An asparagine on a short helical stretch of a bacterial cytochrome c sat at the heart of this site, with hydrophobic side chains beside it and acidic ones around it. The binder facing it was an antibody Fv, with a heavy and a light chain. All structures and binding outcomes here were computed, not measured.

The target sequence was: MDRGVIIYEDFCMNCHLVDGEGVENVIPPLALSDFLMKNREESLKVVKFGQSGKIVVNGKTYNGTMTAMGLTGQEIADVMNYITNSFGNSNAIKFTEQEVLKIEK

The starting antibody was: VH: EVQLVESGAEVKKPGSSVKVSCKASGYTFTSYFIHWVRQAPGQGLEWMGGIYPKKDRTYYAQKFQGRVTITADESTSTAYMELSSLRSEDTAVYYCARGILGYNPPLDVWGQGTTVTVSS VL: QSALTQPASVSGSLGQSVTISCTGTSSDRRGLQFLSWYQQHPGKAPNLMIYETNRPSGVSNRFSGSKSGNTASLTISGLQAEDEADYYCSSIGSRLSIVFGGGTKLTVL

Predicted complex (target, then binder):
């Protein structure tokens, strides 16, 4: 949590904002996000490798680009644990560095 | 026609404060940041801080922390910037500008600028 | 980004092209996020010309932007007299802060 908050503030909050609410029609929310909470592996790919093209979050389509941030495997695990347990989300299955390192394009 | 209209020019003495207003129209006021950017004569643009009115959250440049206060009044769609303990080097044009949450699209509409002159 | 570096001035002849650079610090792992370019004529407020590589509606297609690594470029083709102005790049810093470059004065010869 403490490590994940620092990563979020430095790399994620400028776009997804303080409460993970995103920007309507531009940046998808992390708060109560069906994509985030139902798509564990794909969510890791988004953070590790970036995302371009259409994505549907809570029934709305977003078609922007999220660049890869150059985070380490541990930093990705830490921030994923933070966002999946913040903003109204709840996740009992912790992300680990080992899980992140196994993710491939 | 999105507009930001700032209050009129000010002449102030050193040590006093100035409060500049920025009235927004033509869009949903709470959905955008309002940023304050100043420009001393012959100098570049300098970000002072911003506010996200929906959450009443403010962010300040470290240089101005403790001297600047940024507020918003949703009922009048107006943002305010107050700079205290004025010095001669605070003489500048003060702009408000709107952005989608600071960066997308950044600073797409600007006020006309408010000239603040600090002199003895 | 903690700082953005621009040349103090550039010049070009009518009808030619010029490029204005904007370089961030290489140690900032965030890179040039939400890089934008502003044009400012004397006595006027800045005007958004480019954000990332996109042109807002109403901005001439003579203006284009590119970004590679830690450097962004604004290119103005077919220079016209009214292009003579100051140009600023801007990027996002941490915690929703905004950083401006020092500005570049463009002279049209």
């Amino acid at each position: 949590m403490d490590r994940g908050v620092i990563i979020y503030e430095d790399f994620c909050m400028n776009c997804h904002l303080v409460d993970g609410e995103g920007v309507e029609n531009v940046i998808p929310p992390l708060a109560l996000s069906d994509f985030l909470m139902k798509n564990r592996e794909e969510s890791l790919k988004v953070v590790k490798f970036g995302q371009s093209g259409k994505i549907v979050v809570n029934g709305k389509t977003y078609n922007g680009t999220m660049t890869a941030m150059g985070l380490t495997g541990q930093e990705i695990a830490d921030v994923m644990n933070y966002i999946t347990n913040s903003f109204g989300n709840s996740n009992a299955i912790k992300f680990t560095e080992q899980e992140v390192l196994k993710i491939e394009k | 026609e999105v507009q930001l209209v700032e209050s009129g020019a000010e002449v102030k003495k050193p040590g006093s404060s100035v409060k500049v207003s920025c009235k927004a129209s033509g869009y949903t006021f709470t959905s955008y940041f309002i940023h304050w950017v100043r420009q001393a004569p012959g100098q570049g643009l300098e970000w002072m801080g911003g506010i996200y009115p929906k959450k009443d959250r403010t962010y300040y440049a470290q240089k101005f922390q403790g001297r600047v206060t940024i507020t918003a009044d949703e009922s009048t769609s107006t943002a305010y910037m107050e700079l205290s303990s004025l010095r001669s080097e605070d003489t500048a044009v003060y702009y408000c500008a709107r952005g989608i949450l600071g960066y997308n699209p950044p600073l797409d509409v600007w006020g006309q600028g408010t000239t603040v002159t600090v002199s003895s | 980004q903690s700082a953005l570096t621009q040349p103090a001035s550039v010049s070009g002849s009518l009808g030619q092209s010029v490029t204005i650079s904007c370089t961030g610090t290489s140690s900032d792992r965030r890179g040039l996020q939400f890089l934008s370019w502003y044009q400012q004529h004397p006595g006027k407020a800045p005007n958004l010309m480019i954000y990332e590589t996109n042109r807002p509606s109403g901005v001439s297609n003579r203006f284009s932007g590119s970004k590679s690594g830690n450097t962004a470029s604004l290119t103005i083709s077919g220079l016209q007299a009214e292009d003579e102005a100051d140009y600023y790049c801007s990027s996002i810093g941490s915690r929703l802060s905004i950083v401006f470059g020092g500005g570049t004065k463009l002279t049209v010869l």

Numbering runs sequentially along each chain, not by an antibody scheme. At the start, the light chain's CDR-L3 loop gripped that asparagine, target Asn14, while CDR-L1 lay against target Phe11 and reached Glu75. The heavy chain's CDR-H2 met target Val18 and Asp19. Each design was compared with the best so far, which we will call the reference.

## Light position 29

Set against the starting reference, light R29V was predicted to bind worse. Light Arg29 had rested on target Phe11, hydrogen-bonded to the backbone of target Gly70 and formed a salt bridge with target Glu75. Valine has neither the reach nor the charge for that, which probably explains the loss, although the variant could not be placed reliably. Arginine stayed.

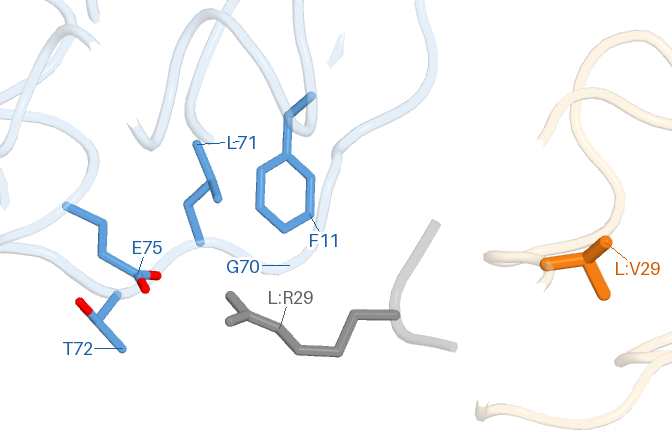
Light R29V is laid onto the earlier pose near target Phe11, Gly70 and Glu75, with the old side chain gray, the new one orange and target residues blue. Each close-up shows one of several predicted models, with close polar atoms joined by dashes; the discussion ignores those that don't recur across predictions.

## Heavy position 57

Heavy R57Y appeared to improve predicted binding. In CDR-H2, the arginine had touched target Val18 and paired with Asp19. Tyrosine kept the Val18 contact, packed against target Glu21 and hydrogen-bonded to both acidic residues. Elsewhere, heavy Phe33 met target Leu17, and heavy Tyr103 met target Val26. A ring with a hydroxyl seemed to suit this partly greasy, partly acidic loop better than a positive charge. This design became the reference.

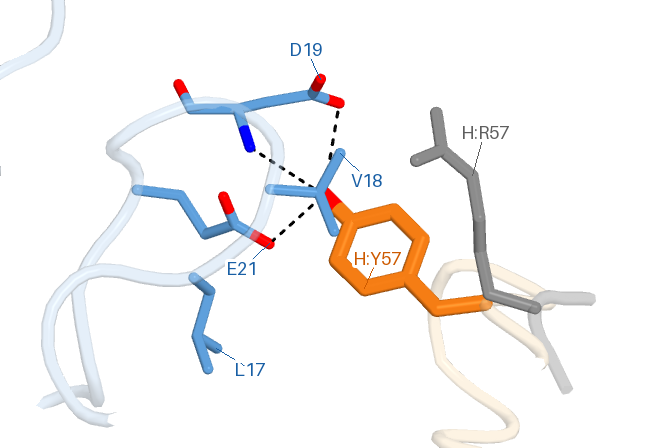
Heavy R57Y is shown with target Leu17, Val18, Asp19 and Glu21.

## Light position 29 again

After light R29K, the antibody was expected to bind far more loosely. The reference arginine lay on target Phe11 and paired with Glu75, whereas the lysine design gave no trustworthy pose. Lysine keeps the charge, so charge alone was apparently insufficient. Arginine's longer reach and flat, hydrogen-bonding tip may have mattered, and it was retained.

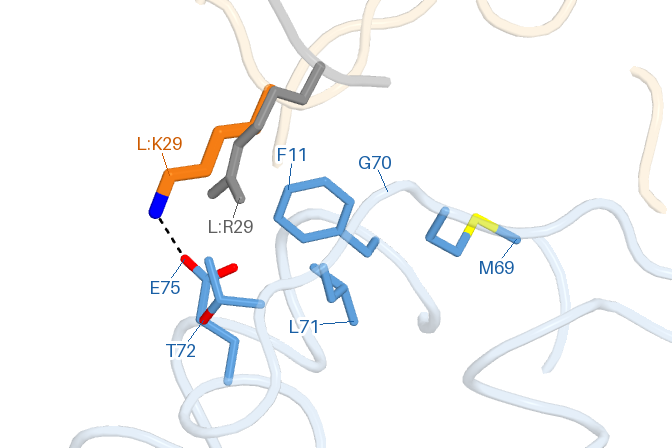
Light R29K is shown near target Phe11, Gly70 and Glu75.

## Heavy position 103

The short version for heavy Y103Q was likely no change in predicted binding. This CDR-H3 tyrosine had leaned on target Val26, and glutamine found no lasting partner. Meanwhile, light Arg29 gained a hydrogen bond to the target Gly70 backbone, and light Arg30 a salt bridge to target Asp10. Either these compensated or the ring had contributed little. The reference stood.

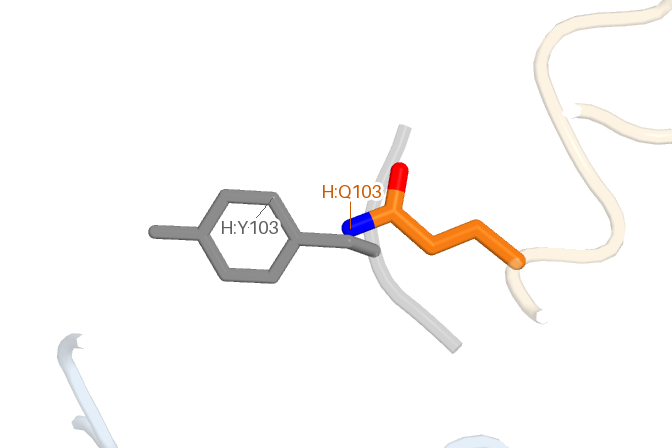
Heavy Y103Q is shown with the old binder laid onto the new pose and no target residue close enough to draw.

## Heavy 57 with light 94 and 96

Heavy Y57R, light S94V and light L96M together were computed to be worse than the reference, and were dropped. Heavy Tyr57 had engaged target Val18, Asp19 and Glu21, light Ser94 had touched target Asp10, and light Leu96 had held target Asn14. The new arrangement was uncertain. Undoing the favorable tyrosine plausibly cost something, but the three effects could not be separated.

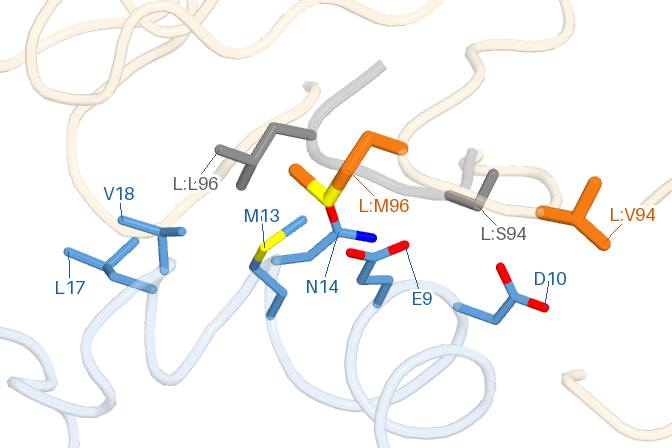
Light L96M and S94V are shown with target residues including Asp10, Met13 and Asn14.

## Light 33, 95 and 96

Light Q33N, R95G and L96F appeared to impair modelled binding. Light Gln33 had only grazed target Phe11 and Asn14, and light Leu96 had held Asn14. Light Arg95 had engaged target Glu9 through packing, a salt bridge and a hydrogen bond between backbones. Glycine removes that side chain and can loosen a loop, making it a reasonable suspect, but no dependable pose emerged and no substitution was isolated. The reference was unchanged.

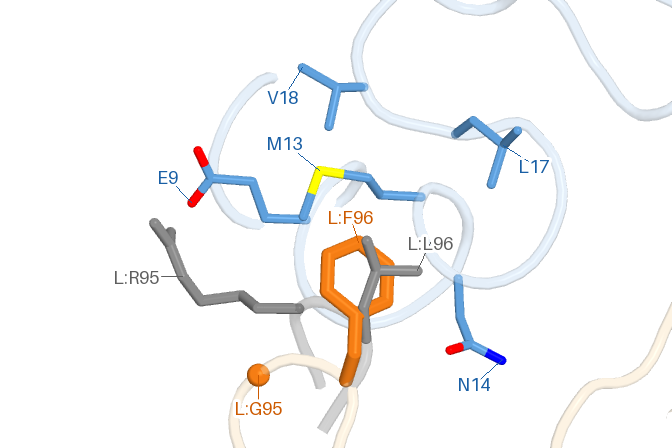
Light L96F and R95G are shown with target Glu9, Met13, Asn14, Leu17 and Val18.

## Heavy position 54

With heavy K54T, the antibody was predicted to bind more loosely. The lysine had just brushed target Glu24, and threonine made no persistent contact. Neighboring heavy Lys55 also lost its packing against target Glu21. A positive charge near this acidic loop may have helped even without a salt bridge, so the lysine was perhaps more than a bystander. It stayed.

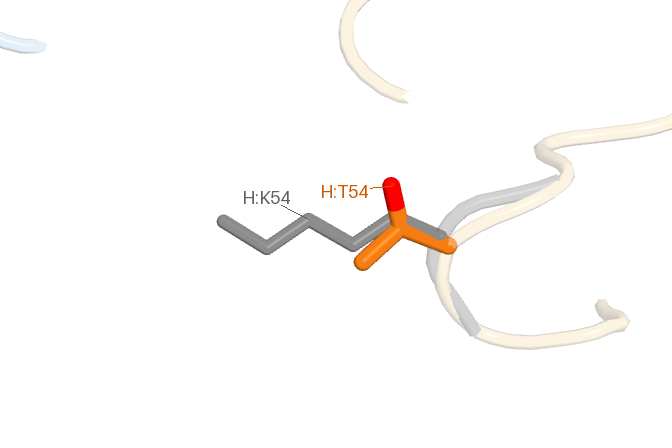
Heavy K54T is shown with the old binder laid onto the new pose and no target residue within drawing range.

## Light position 95

For light R95Y, the prediction in brief was worse binding. Arginine had packed against target Glu9 and paired with its charge, while the tyrosine design could not be positioned with confidence. A bulky neutral ring may have fitted poorly beside that helical glutamate. Arginine remained in the reference.

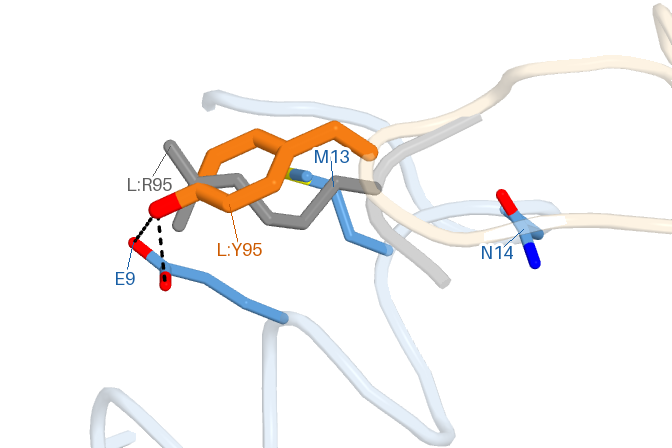
Light R95Y is shown with target Glu9, Met13 and Asn14.

## Heavy 99 and 105 with light 96

Heavy G99L, heavy P105Q and light L96F together were predicted to bind far better than the reference. Light Leu96 had packed only on target Asn14. Phenylalanine kept that contact and the backbone hydrogen bond, and spread across target Met13, Leu17 and Val18. Heavy Gln105 hydrogen-bonded to the target Asn14 backbone, where proline had made no stable contact. Heavy position 99 had no steady partner before or after.

Around them, heavy Leu101 met target Leu17, while heavy Tyr103 and light Arg29 bonded to the backbones of target Val26 and Gly70, respectively. Heavy Phe33, heavy Lys55 and light Ile92 lost packing contacts. Covering a hydrophobic patch while satisfying a nearby backbone group plausibly outweighed those losses, though the gain belonged to the combination. All three substitutions entered the reference.

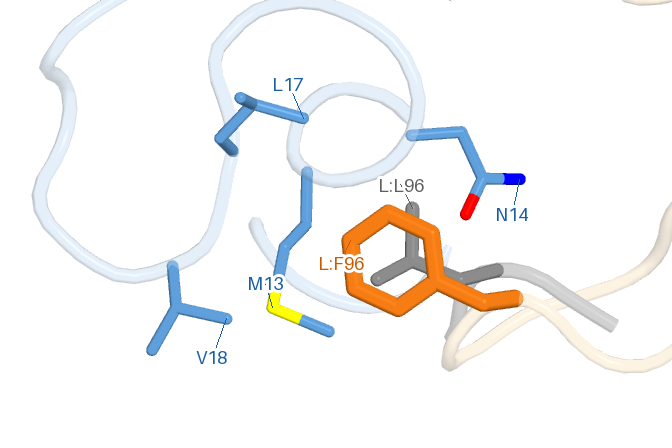
Light L96F is shown with target Met13, Asn14, Leu17 and Val18.

## Light position 93

Light G93F appeared to strengthen predicted binding. Glycine and phenylalanine made the same backbone hydrogen bond to target Asn14, so the contacts did not explain the gain. Replacing a flexible glycine might have steadied CDR-L3, but that is conjecture. This design became the reference.

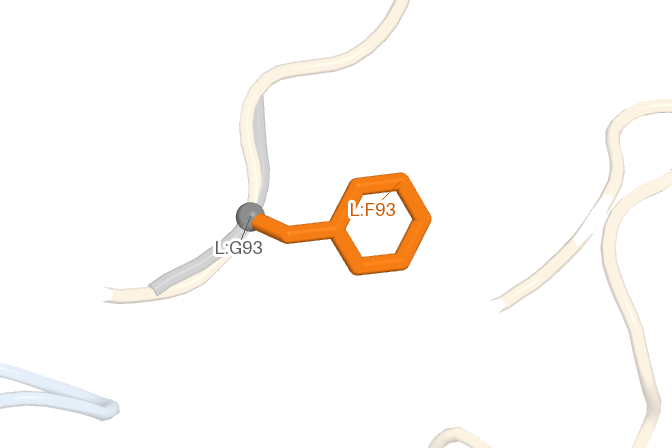
Light G93F is shown with no target residue near enough to draw.

## Heavy 52 and 102 with light 96

After heavy Y52I, heavy G102W and light F96Q, the antibody was expected to bind much more weakly. Heavy Tyr52 had packed on target Leu17, which isoleucine scarcely reached. Heavy Gly102 had skimmed target Cys15, Val23, Val26 and Ile27, whereas tryptophan lay against target Gly64, Thr65 and Met66. Light Gln96 held target Asn14 but gave up the hydrophobic patch.

The pose shifted. Heavy Lys55 and Leu101 found new packing, but heavy Lys55 and Tyr57 lost their polar links to target Asp19. The tryptophan's bulk and the uncovered patch could both have contributed. None of these substitutions was kept.

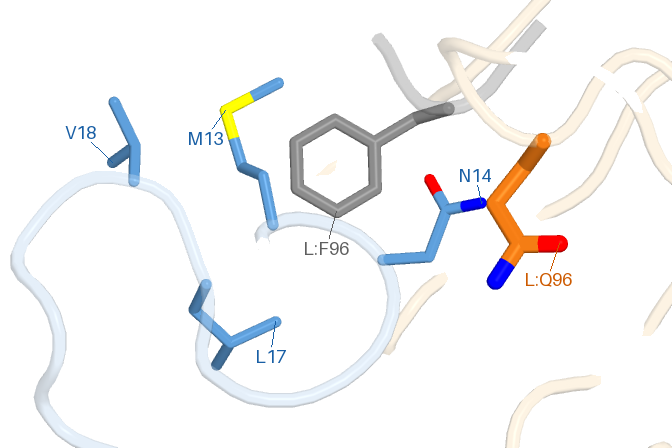
Light F96Q is shown with target Met13, Asn14, Leu17 and Val18.

## Light position 95 again

In short, light R95H left predicted binding about the same. Arginine had formed a salt bridge with target Glu9 and touched Met13. Histidine packed on both and hydrogen-bonded to Glu9, while light Ser94 lost its hydrogen bond to target Asp10. The salt bridge therefore seemed replaceable. Tyrosine can also donate a hydrogen bond yet had fared worse, so size or geometry probably mattered too. The reference kept arginine.

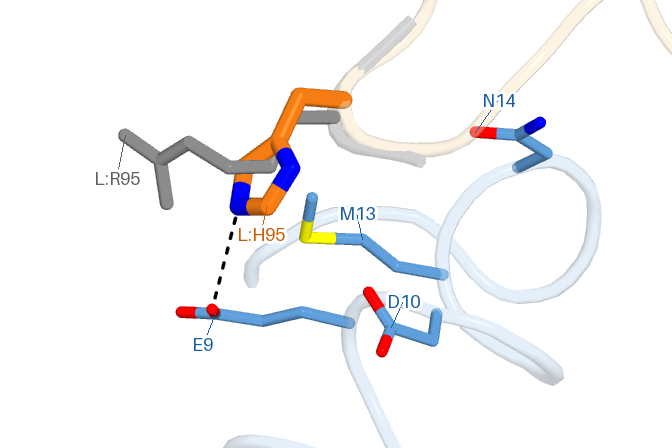
Light R95H is shown with target Glu9, Asp10, Met13 and Asn14.

## Heavy position 105

Against the reference, heavy Q105V was computed to bind far worse. Valine could not replace glutamine's hydrogen bond to the target Asn14 backbone and made no lasting contact. Heavy Leu101 also lost target Val23, and heavy Tyr103 lost its bond to the target Val26 backbone and its packing on Gly64. This single substitution suggested that glutamine both anchored CDR-H3 and positioned its neighbors. It was retained.

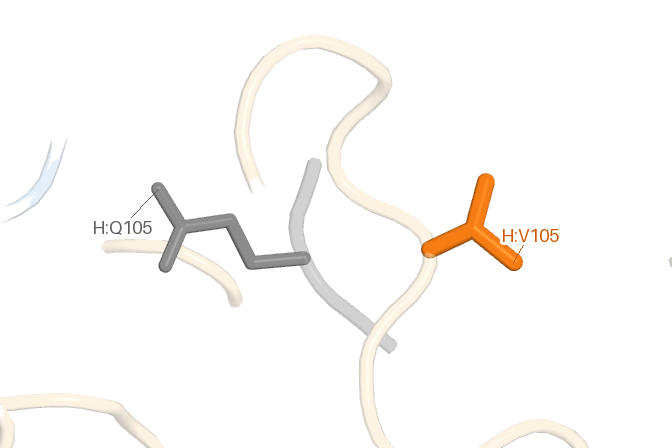
Heavy Q105V is shown with the old binder laid onto the new pose and no target residue close enough to include.

## Heavy position 103 again

Heavy Y103F appeared to have no real effect on modelled binding. Removing the hydroxyl removed the hydrogen bond to the target Val26 backbone, but the ring still lay against target Val26, Ile27, Gly64 and Thr65. That bond apparently added little, perhaps because water could serve as well. Tyrosine stayed.

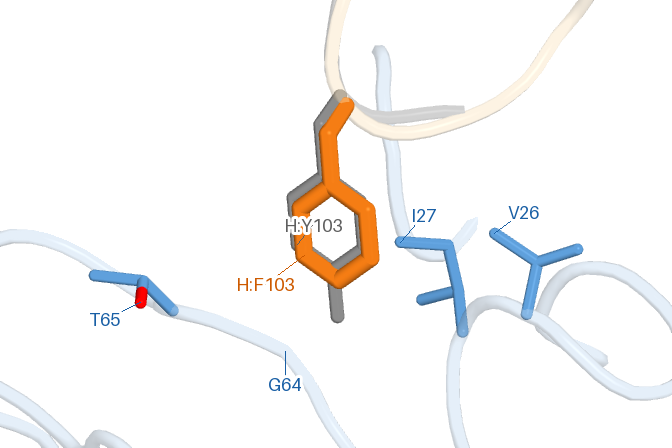
Heavy Y103F is shown with target Val26, Ile27, Gly64 and Thr65.

## Heavy position 59

After heavy Y59F, the antibody was predicted to bind much as before. Tyrosine had packed on target Val18, while phenylalanine only grazed it and Met13. Heavy Gln105 gained packing on target Asn14, while light Arg95 lost target Met13 and light Phe96 lost target Val18. These shifts seemed either minor or offsetting, and the reference stood.

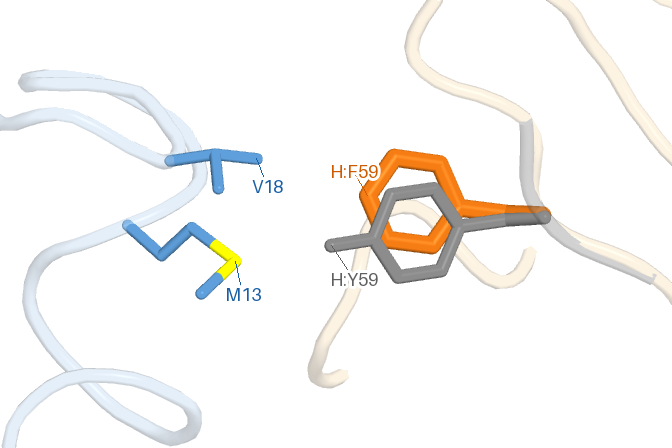
Heavy Y59F is shown with target Met13 and Val18.

## What the predictions favored

The best design carried heavy R57Y, G99L and P105Q with light G93F and L96F. It was predicted to bind far better than the start, with a confidently modelled interface.

Its sequence was: VH: EVQLVESGAEVKKPGSSVKVSCKASGYTFTSYFIHWVRQAPGQGLEWMGGIYPKKDYTYYAQKFQGRVTITADESTSTAYMELSSLRSEDTAVYYCARLILGYNQPLDVWGQGTTVTVSS VL: QSALTQPASVSGSLGQSVTISCTGTSSDRRGLQFLSWYQQHPGKAPNLMIYETNRPSGVSNRFSGSKSGNTASLTISGLQAEDEADYYCSSIFSRFSIVFGGGTKLTVL

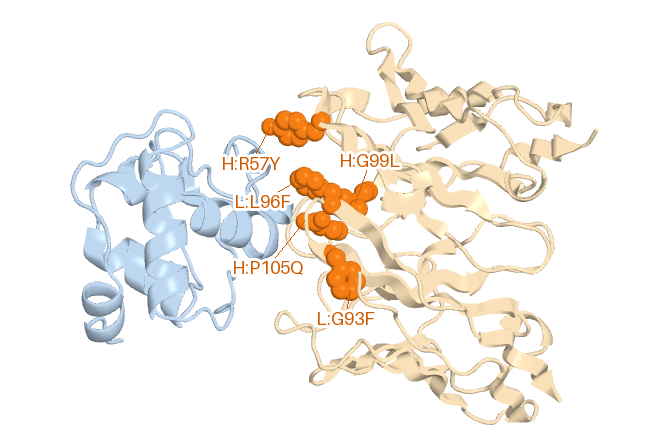
The whole final complex is shown with the target pale blue, the binder pale orange and side chains that differ from the start as orange spheres.

The predictions favored holding target Asn14 from both chains, with glutamine at heavy 105 reaching its backbone and the backbones of light 93 and 96 bonding to it. Phenylalanine was preferred to glycine at light 93, for unclear reasons. The adjoining patch of target Met13, Leu17 and Val18 appeared to suit aromatic or hydrophobic cover from light Phe96, heavy Tyr52 and heavy Leu101, although none was tested alone.

The acidic rim called for specific partners: arginine at light 29 for target Glu75, arginine or histidine at light 95 for target Glu9, and tyrosine at heavy 57 for target Asp19 and Glu21, with heavy Lys54 and Lys55 alongside. The hydroxyls at heavy 59 and 103 each looked dispensable.

The predictions argued against valine or lysine at light 29, tyrosine at light 95, threonine at heavy 54 and valine at heavy 105. They also argued against adding bulk at heavy 102 while stripping the aromatic rings from heavy 52 and light 96.